Client: The target is a cupin from Actinomycetes: MAETSGTGLPRILADTSVLAQTHDAAASGAVFRLTMDPRDLDANVIALPAGGTIEDHVGPDLDVLLHIVSGGGVLSTDGGDVRLSPGKLVWLPRRSRRAFAAGPDGLSYLSVHGRKPGLGLSQRPGP

The starting nanobody, numbered sequentially, is: QVQLQESGGGSVQPGGSLTLSCAASGYTGGIFAMGWFRQAPGKENEGVAAIEAFINETTYADSVKGRFTISRDNAKDTVYLRMNSLKPEDTAIYYCASAKHEYYDFEDFSYWGQGTQVTVSS

In silico complex, binder last:
Amino acid sequence: MAETSGTGLPRILADTSVLAQTHDAAASGAVFRLTMDPRDLDANVIALPAGGTIEDHVGPDLDVLLHIVSGGGVLSTDGGDVRLSPGKLVWLPRRSRRAFAAGPDGLSYLSVHGRKPGLGLSQRPGP
Amino acid sequence: QVQLQESGGGSVQPGGSLTLSCAASGYTGGIFAMGWFRQAPGKENEGVAAIEAFINETTYADSVKGRFTISRDNAKDTVYLRMNSLKPEDTAIYYCASAKHEYYDFEDFSYWGQGTQVTVSS
């Protein structure tokens, strides 16, 4: 029987500088995500390759804080475009419109928000 | 724009097996998760299974756990749903869907296929 240790203890979960350097340069997506239960927060590290995008969308009914880890790009909002570079904290109000375009070095960021229900598979309204 | 194409639907007897596949094309960014949803006659859509890109975390509806397996072919941007021990209540149109950003939950699956029919009857 394998035992998992440390699930209830303070621990290092990841090194974001390492995650940003070791992800597949041709791929996009979450390279890290909080998964423990219980938890009050959700957090993701997202990586986009050079020229990758996240298409225009309206965000969740939760405020989101981003921290840009590596690379750069452009955040498009209803208020115009914002240049992204490492070290920046970015505020995304609930239900705000946004899109992301990674620059030539790709883009990675940490996102944090209050816990929302996990992937809900019970019902979906039609298109 | 992202296009999703389901295949593998059909008719089987109770206890039978089917594998659905979903190929994604036409995207210029990433796919953060892919999943399967189904709609039985007279019912609302329900989520069946989902798989996250890169870290391959999977989620299943309670009604299919142990019988269905979602998997992903990273090289071809294709997701599979292997359905074993099929029951008449699994009869539905099955839709492939994908999430376009990292906050994927029910409302964040924004790209949808046309659906493929699965019928389980004797």
């Amino acid at each position: 029987m394998a035992e998992t240790s440390g699930t209830g203890l303070p621990r290092i979960l990841a090194d974001t500088s390492v995650l940003a350097q070791t992800h597949d340069a041709a791929a996009s997506g979450a390279v890290f995500r909080l998964t423990m239960d219980p938890r009050d927060l959700d957090a993701n590290v997202i990586a986009l390759p050079a020229g990758g995008t996240i298409e225009d969308h309206v965000g969740p009914d939760l405020d989101v804080l981003l921290h840009i880890v590596s690379g750069g790009g452009v955040l498009s909002t209803d208020g115009g475009d914002v240049r992204l570079s490492p070290g920046k904290l970015v505020w995304l109000p609930r239900r705000s419109r946004r899109a992301f375009a990674a620059g030539p070095d790709g883009l990675s960021y940490l996102s944090v928000h209050g816990r929302k229900p996990g992937l809900g598979l019970s019902q979906r309204p039609g298109p | 724009q992202v296009q999703l194409q389901e295949s593998g639907g059909g008719s089987v007897q109770p206890g039978g097996s089917l594998t659905l596949s979903c190929a994604a094309s036409g995207y210029t960014g990433g796919i953060f998760a892919m999943g399967w949803f189904r709609q039985a006659p007279g019912k609302e859509n329900e989520g069946v299974a989902a798989i996250e890109a890169f870290i391959n975390e999977t989620t299943y509806a309670d009604s299919v756990k142990g019988r269905f397996t979602i998997s992903r072919d990273n090289a071809k941007d294709t997701v599979y749903l292997r359905m074993n021990s099929l029951k008449p209540e699994d009869t539905a149109i099955y839709y492939c869907a994908s999430a376009k950003h990292e906050y994927y939950d029910f409302e964040d699956f924004s790209y949808w296929g046309q659906g493929t029919q699965v019928t389980v009857s004797s």

Consultant: All structures and outcomes here are computed, and none has been checked by experiment.

Client: What does the first round, p.Tyr103Gly + p.Phe106Leu + p.Phe109Leu, do?

Consultant: These CDR3 aromatics have no assignable contacts, because the starting design cannot be placed reliably on the target. Predicted affinity falls. The variant is also unplaced, so contacts offer no explanation.

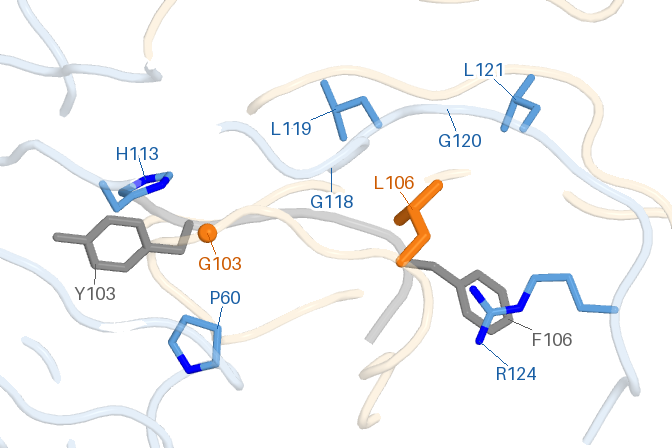
Binder changes p.Phe106Leu and p.Tyr103Gly near target Pro60, His113 and Leu121, with old side chains gray, new ones orange and target residues blue. Throughout, dashed lines are the polar contacts of just the one model drawn; the description keeps to bonds found in a majority of the models.

Client: And p.Phe32Arg + p.Asp105Glu + p.Phe106Trp?

Consultant: Phe32 is in CDR1 and the others in CDR3, all without known partners. The modelled interaction gets weaker. The binding position stays uncertain, and the starting design remains the current lead.

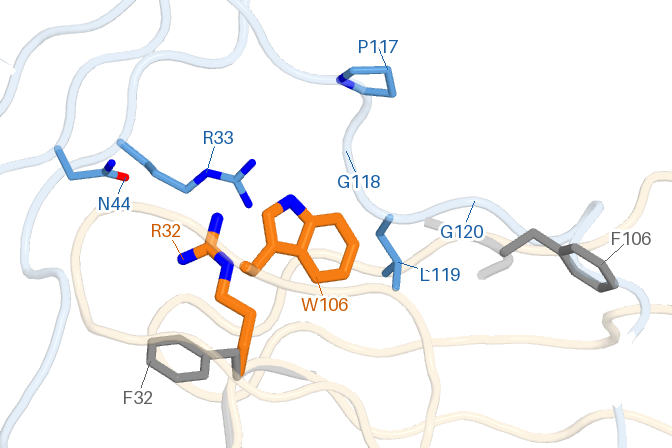
Changes p.Phe106Trp and p.Phe32Arg near target Arg33, Asn44 and Leu119, with the old binder overlaid on the new pose.

Client: How about p.Ala53Leu + p.Tyr111Trp?

Consultant: These enlarge a CDR2 and a CDR3 residue, again with no established contacts. The pair is computed to be unfavorable and is dropped, with no dependable structure to show why.

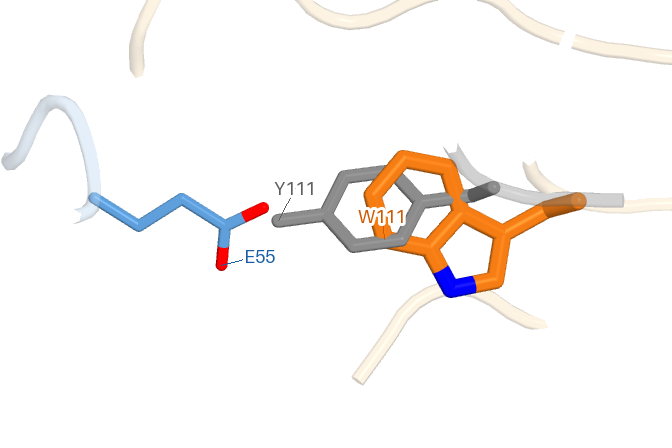
Change p.Tyr111Trp beside target Glu55.

Client: What happens with p.Phe54Leu + p.Phe106Trp?

Consultant: Neither phenylalanine, in CDR2 and CDR3 respectively, has a defined partner. Predicted affinity rises sharply, making this the current lead. A credible pose appears, with Leu54 against target Ala27, Ser28 and Gly29, and Trp106 against target Leu121 and Ser122. Leucine may fit those small residues better than a rigid ring, while tryptophan offers a broad nonpolar face. Trp106 did not help in its earlier combination, but neither change is tested alone.

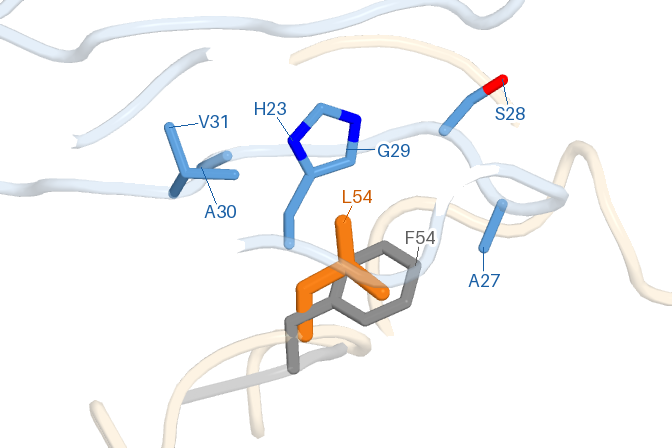
Change p.Phe54Leu beside target Ala27, Ser28 and Gly29.

Client: From there, p.Thr59Leu + p.Glu102Val + p.Asp105Leu?

Consultant: Thr59 in CDR2 has no lasting contact. In CDR3, Glu102 hydrogen-bonds to target Asn44 and Ser111 and touches Ile46, while Asp105 grazes target Leu121 and Ser122. The modelled interaction gets much weaker. The binder shifts, with Leu59, Val102 and Leu105 meeting target Leu119, Ile46 and Pro60 respectively. That nonpolar packing probably cannot repay the lost hydrogen bonds.

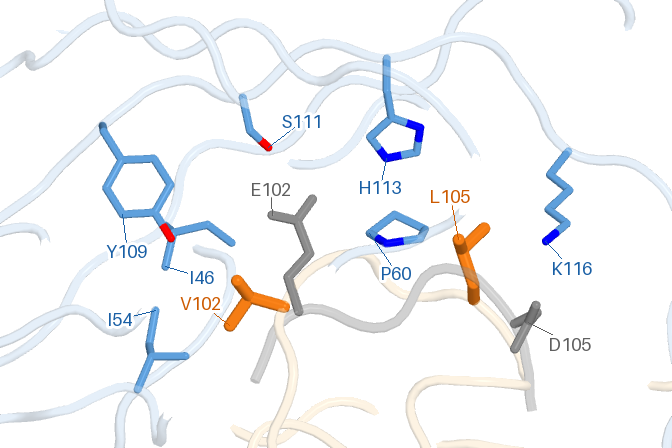
Changes p.Glu102Val and p.Asp105Leu near target Ile46, Pro60 and Ser111.

Client: What about p.Gly29Glu + p.Tyr104Leu + p.Phe109Pro?

Consultant: Binder Gly29 in CDR1 makes a backbone hydrogen bond with target Ser28. Tyr104 in CDR3 rests on target Pro60, Val64 and His113, and the backbone of Phe109 bonds to target Arg124. This set is computed to be strongly unfavorable. The pose moves, Glu29 and Pro109 lack steady partners, and Leu104 lies against target Arg33. Replacing a flexible glycine and adding a rigid proline may both distort the loops.

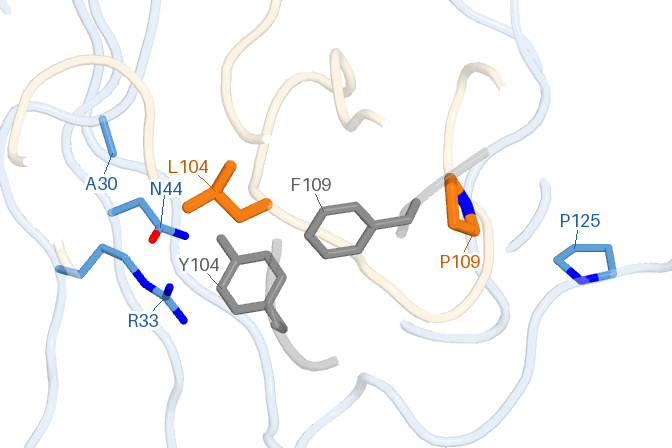
Changes p.Tyr104Leu and p.Phe109Pro near target Arg33 and Pro125, with the old binder overlaid on the new pose.

Client: And p.Glu52Asp + p.Trp106Tyr?

Consultant: Glu52 in CDR2 forms a salt bridge with target Arg33, and Trp106 covers target Leu121 and Ser122. Predicted affinity falls, so the current lead stays. Asp52 keeps the bridge, but Tyr106 retains only Ser122. The smaller ring may give up useful hydrophobic contact, though the pose also shifts.

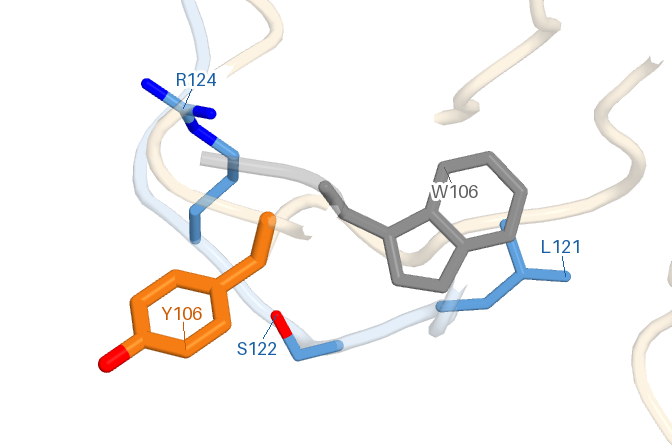
Change p.Trp106Tyr near target Leu121, Ser122 and Arg124.

Client: Suppose the pair is p.Leu54Thr + p.Trp106Tyr?

Consultant: Leu54 lies along target Ala27 to Gly29, and Trp106 on target Leu121 and Ser122. Here the modelled interaction gets far weaker, and no reliable pose survives. Tyr106 allowed one in the previous round, so suspicion falls on the shorter, more polar Thr54.

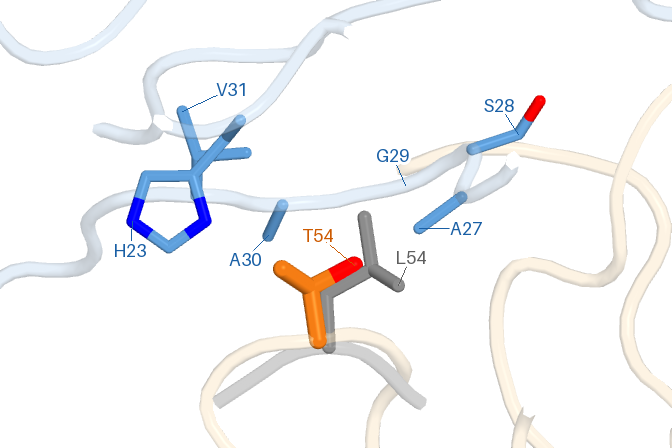
Change p.Leu54Thr beside target Ala27, Ser28 and Gly29.

Client: What comes of p.Glu52Leu + p.Ala99Ile?

Consultant: Glu52 has its salt bridge to target Arg33, while Ala99 in CDR3 has no stable contact. The pair is computed to be favorable and becomes the current lead. Leu52 packs against Arg33, and Ile99 still finds no partner. In the shifted pose, binder Glu57 takes over the bridge and binder Gly30 makes a backbone hydrogen bond with target Thr53. Arginine's long hydrocarbon stem may welcome leucine while another acid meets its charge, though Ile99 could contribute indirectly.

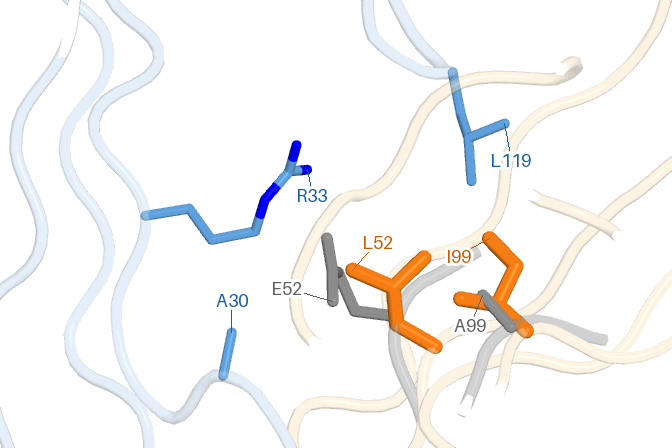
Changes p.Glu52Leu and p.Ala99Ile, with target Ala30, Arg33 and Leu119.

Client: On that design, p.Ile55Thr + p.Tyr104Glu?

Consultant: Ile55 in CDR2 touches target Ala30, Val31 and Arg33. Tyr104 now packs against target Ala30 and Arg33 and hydrogen-bonds to the backbones of Ala30 and Leu119. Predicted affinity falls steeply. The binder can no longer be placed, plausibly because two smaller, more polar residues leave this shared patch poorly covered.

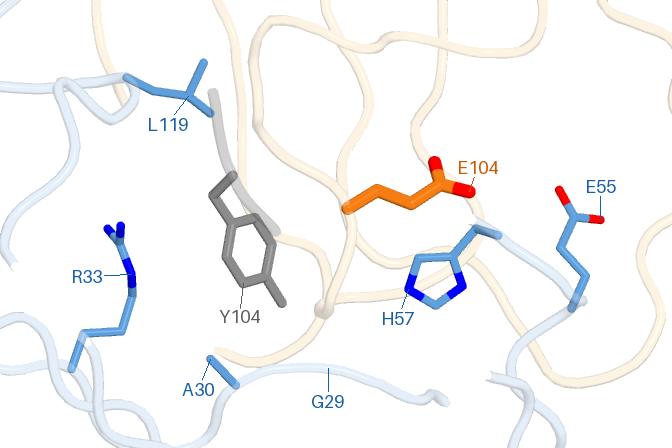
Change p.Tyr104Glu near target Ala30, Arg33 and Leu119, with the variant overlaid on the earlier pose.

Client: How does p.Phe32Asn + p.Asp105Arg fare?

Consultant: Phe32 sits on target Ser28, Gly29 and Ile54. Asp105 now forms a salt bridge with target Lys116 and a hydrogen bond to the Gly118 backbone. The result is computed to be highly unfavorable, with no trustworthy pose. Lost aromatic packing and a positive charge facing lysine are both likely costs.

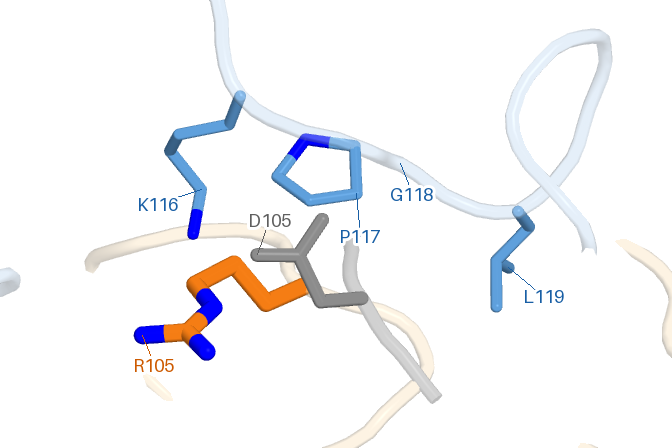
Change p.Asp105Arg near target Lys116 and Gly118, with the variant overlaid on the earlier pose.

Client: And p.Gly29Arg + p.Asp105Tyr?

Consultant: Binder Gly29 only brushes target Thr53, while Asp105 holds target Lys116 and Gly118. The modelled interaction gets much weaker, and the placement becomes uncertain. Tyrosine cannot form the salt bridge, and arginine may strain CDR1, but their effects cannot be separated.

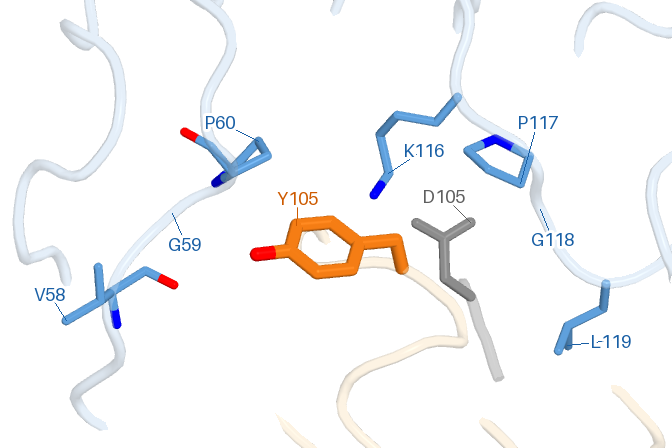
Change p.Asp105Tyr near target Lys116 and Gly118, with the variant overlaid on the earlier pose.

Client: What about p.Gly30Tyr + p.Asp108Asn?

Consultant: Gly30 in CDR1 bonds backbone to backbone with target Thr53, and Asp108 in CDR3 just reaches target Lys116. Predicted affinity falls a long way. Tyr30 touches target Ser28, Leu48 and Thr53, but the backbone bond disappears and Asn108 has no steady partner. The binder shifts, also breaking Tyr104's bond to target Leu119. The ring probably prevents the close approach that glycine allows.

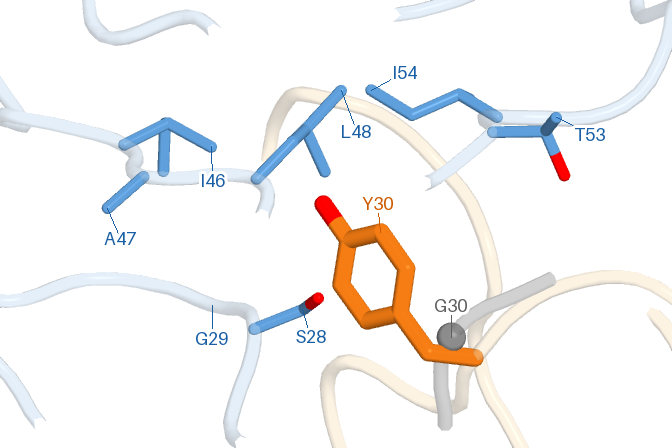
Change p.Gly30Tyr near target Ser28, Leu48 and Thr53.

Client: And p.Ala53Ser + p.Asn56Gly + p.Lys100Asn?

Consultant: In CDR2, Ala53 skims target Ser28 and Ala30, and Asn56 has no regular partner. Lys100 in CDR3 leans on target Glu55. The modelled interaction gets stronger, giving a new current lead. The new residues touch little themselves, but binder Ile55 gains a backbone bond with target Ala30 and contact with target Phe32, while binder Phe32 reaches target Ile46. The benefit may come from loops settling better, with no single change identifiable as the cause.

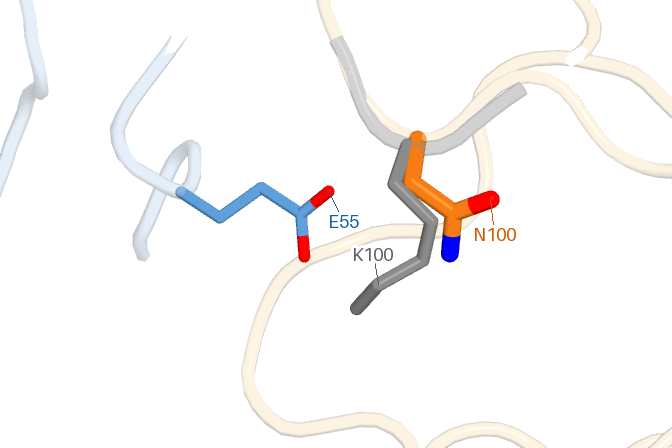
Change p.Lys100Asn beside target Glu55.

Client: What does p.Leu52Tyr + p.Ile55Phe do?

Consultant: Leu52 packs against target Arg33, while Ile55 spans target Val31 to Arg33 and bonds to the Ala30 backbone. These changes are computed to be unfavorable. Tyr52 adds a hydrogen bond to Arg33 and contact with target Leu119. Phe55, however, touches only target His23 and Val31 and loses the backbone bond, suggesting that a ring fits this strand less well.

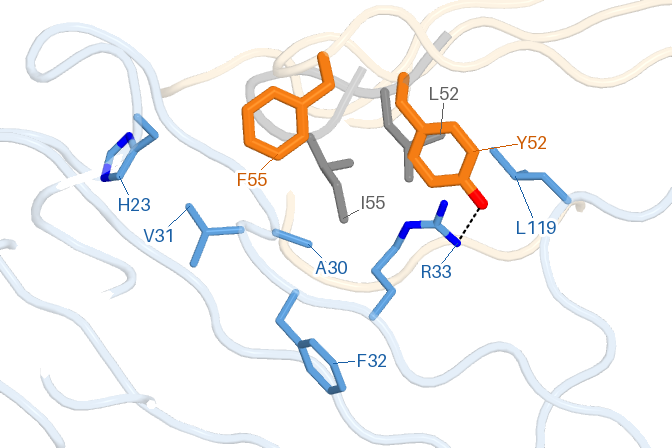
Changes p.Ile55Phe and p.Leu52Tyr near target His23, Val31, Arg33 and Leu119.

Client: Which design is best overall?

Consultant: The one from round fourteen, with predicted affinity far above the start. It carries p.Glu52Leu + p.Ala53Ser + p.Phe54Leu + p.Asn56Gly + p.Ala99Ile + p.Lys100Asn + p.Phe106Trp.

Its sequence is: QVQLQESGGGSVQPGGSLTLSCAASGYTGGIFAMGWFRQAPGKENEGVAAILSLIGETTYADSVKGRFTISRDNAKDTVYLRMNSLKPEDTAIYYCASINHEYYDWEDFSYWGQGTQVTVSS

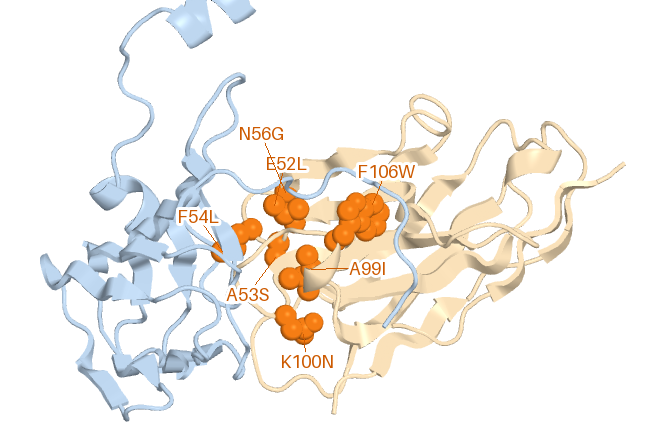
The final complex, with target pale blue, binder pale orange and side chains differing from the start as orange spheres.

Client: So what does this target want from a binder?

Consultant: The predictions favor nonpolar cover along target Ala27 to Arg33, from binder Phe32, Leu52, Leu54, Ile55 and the ring of Tyr104. They favor acids at binder positions 57 and 105, facing target Arg33 and Lys116, and tryptophan at 106 against target Gly120 and Leu121. Binder Glu102 and Tyr103 add hydrogen bonds to target His57 and Arg98, and Gly30 lets the backbone meet target Thr53.

They disfavor bulk at binder glycines 29 and 30, threonine at 54 or 55, paired aromatics at 52 and 55, and losing the acids at 102 or 105. Every round combines changes, so these preferences for individual positions remain inferences.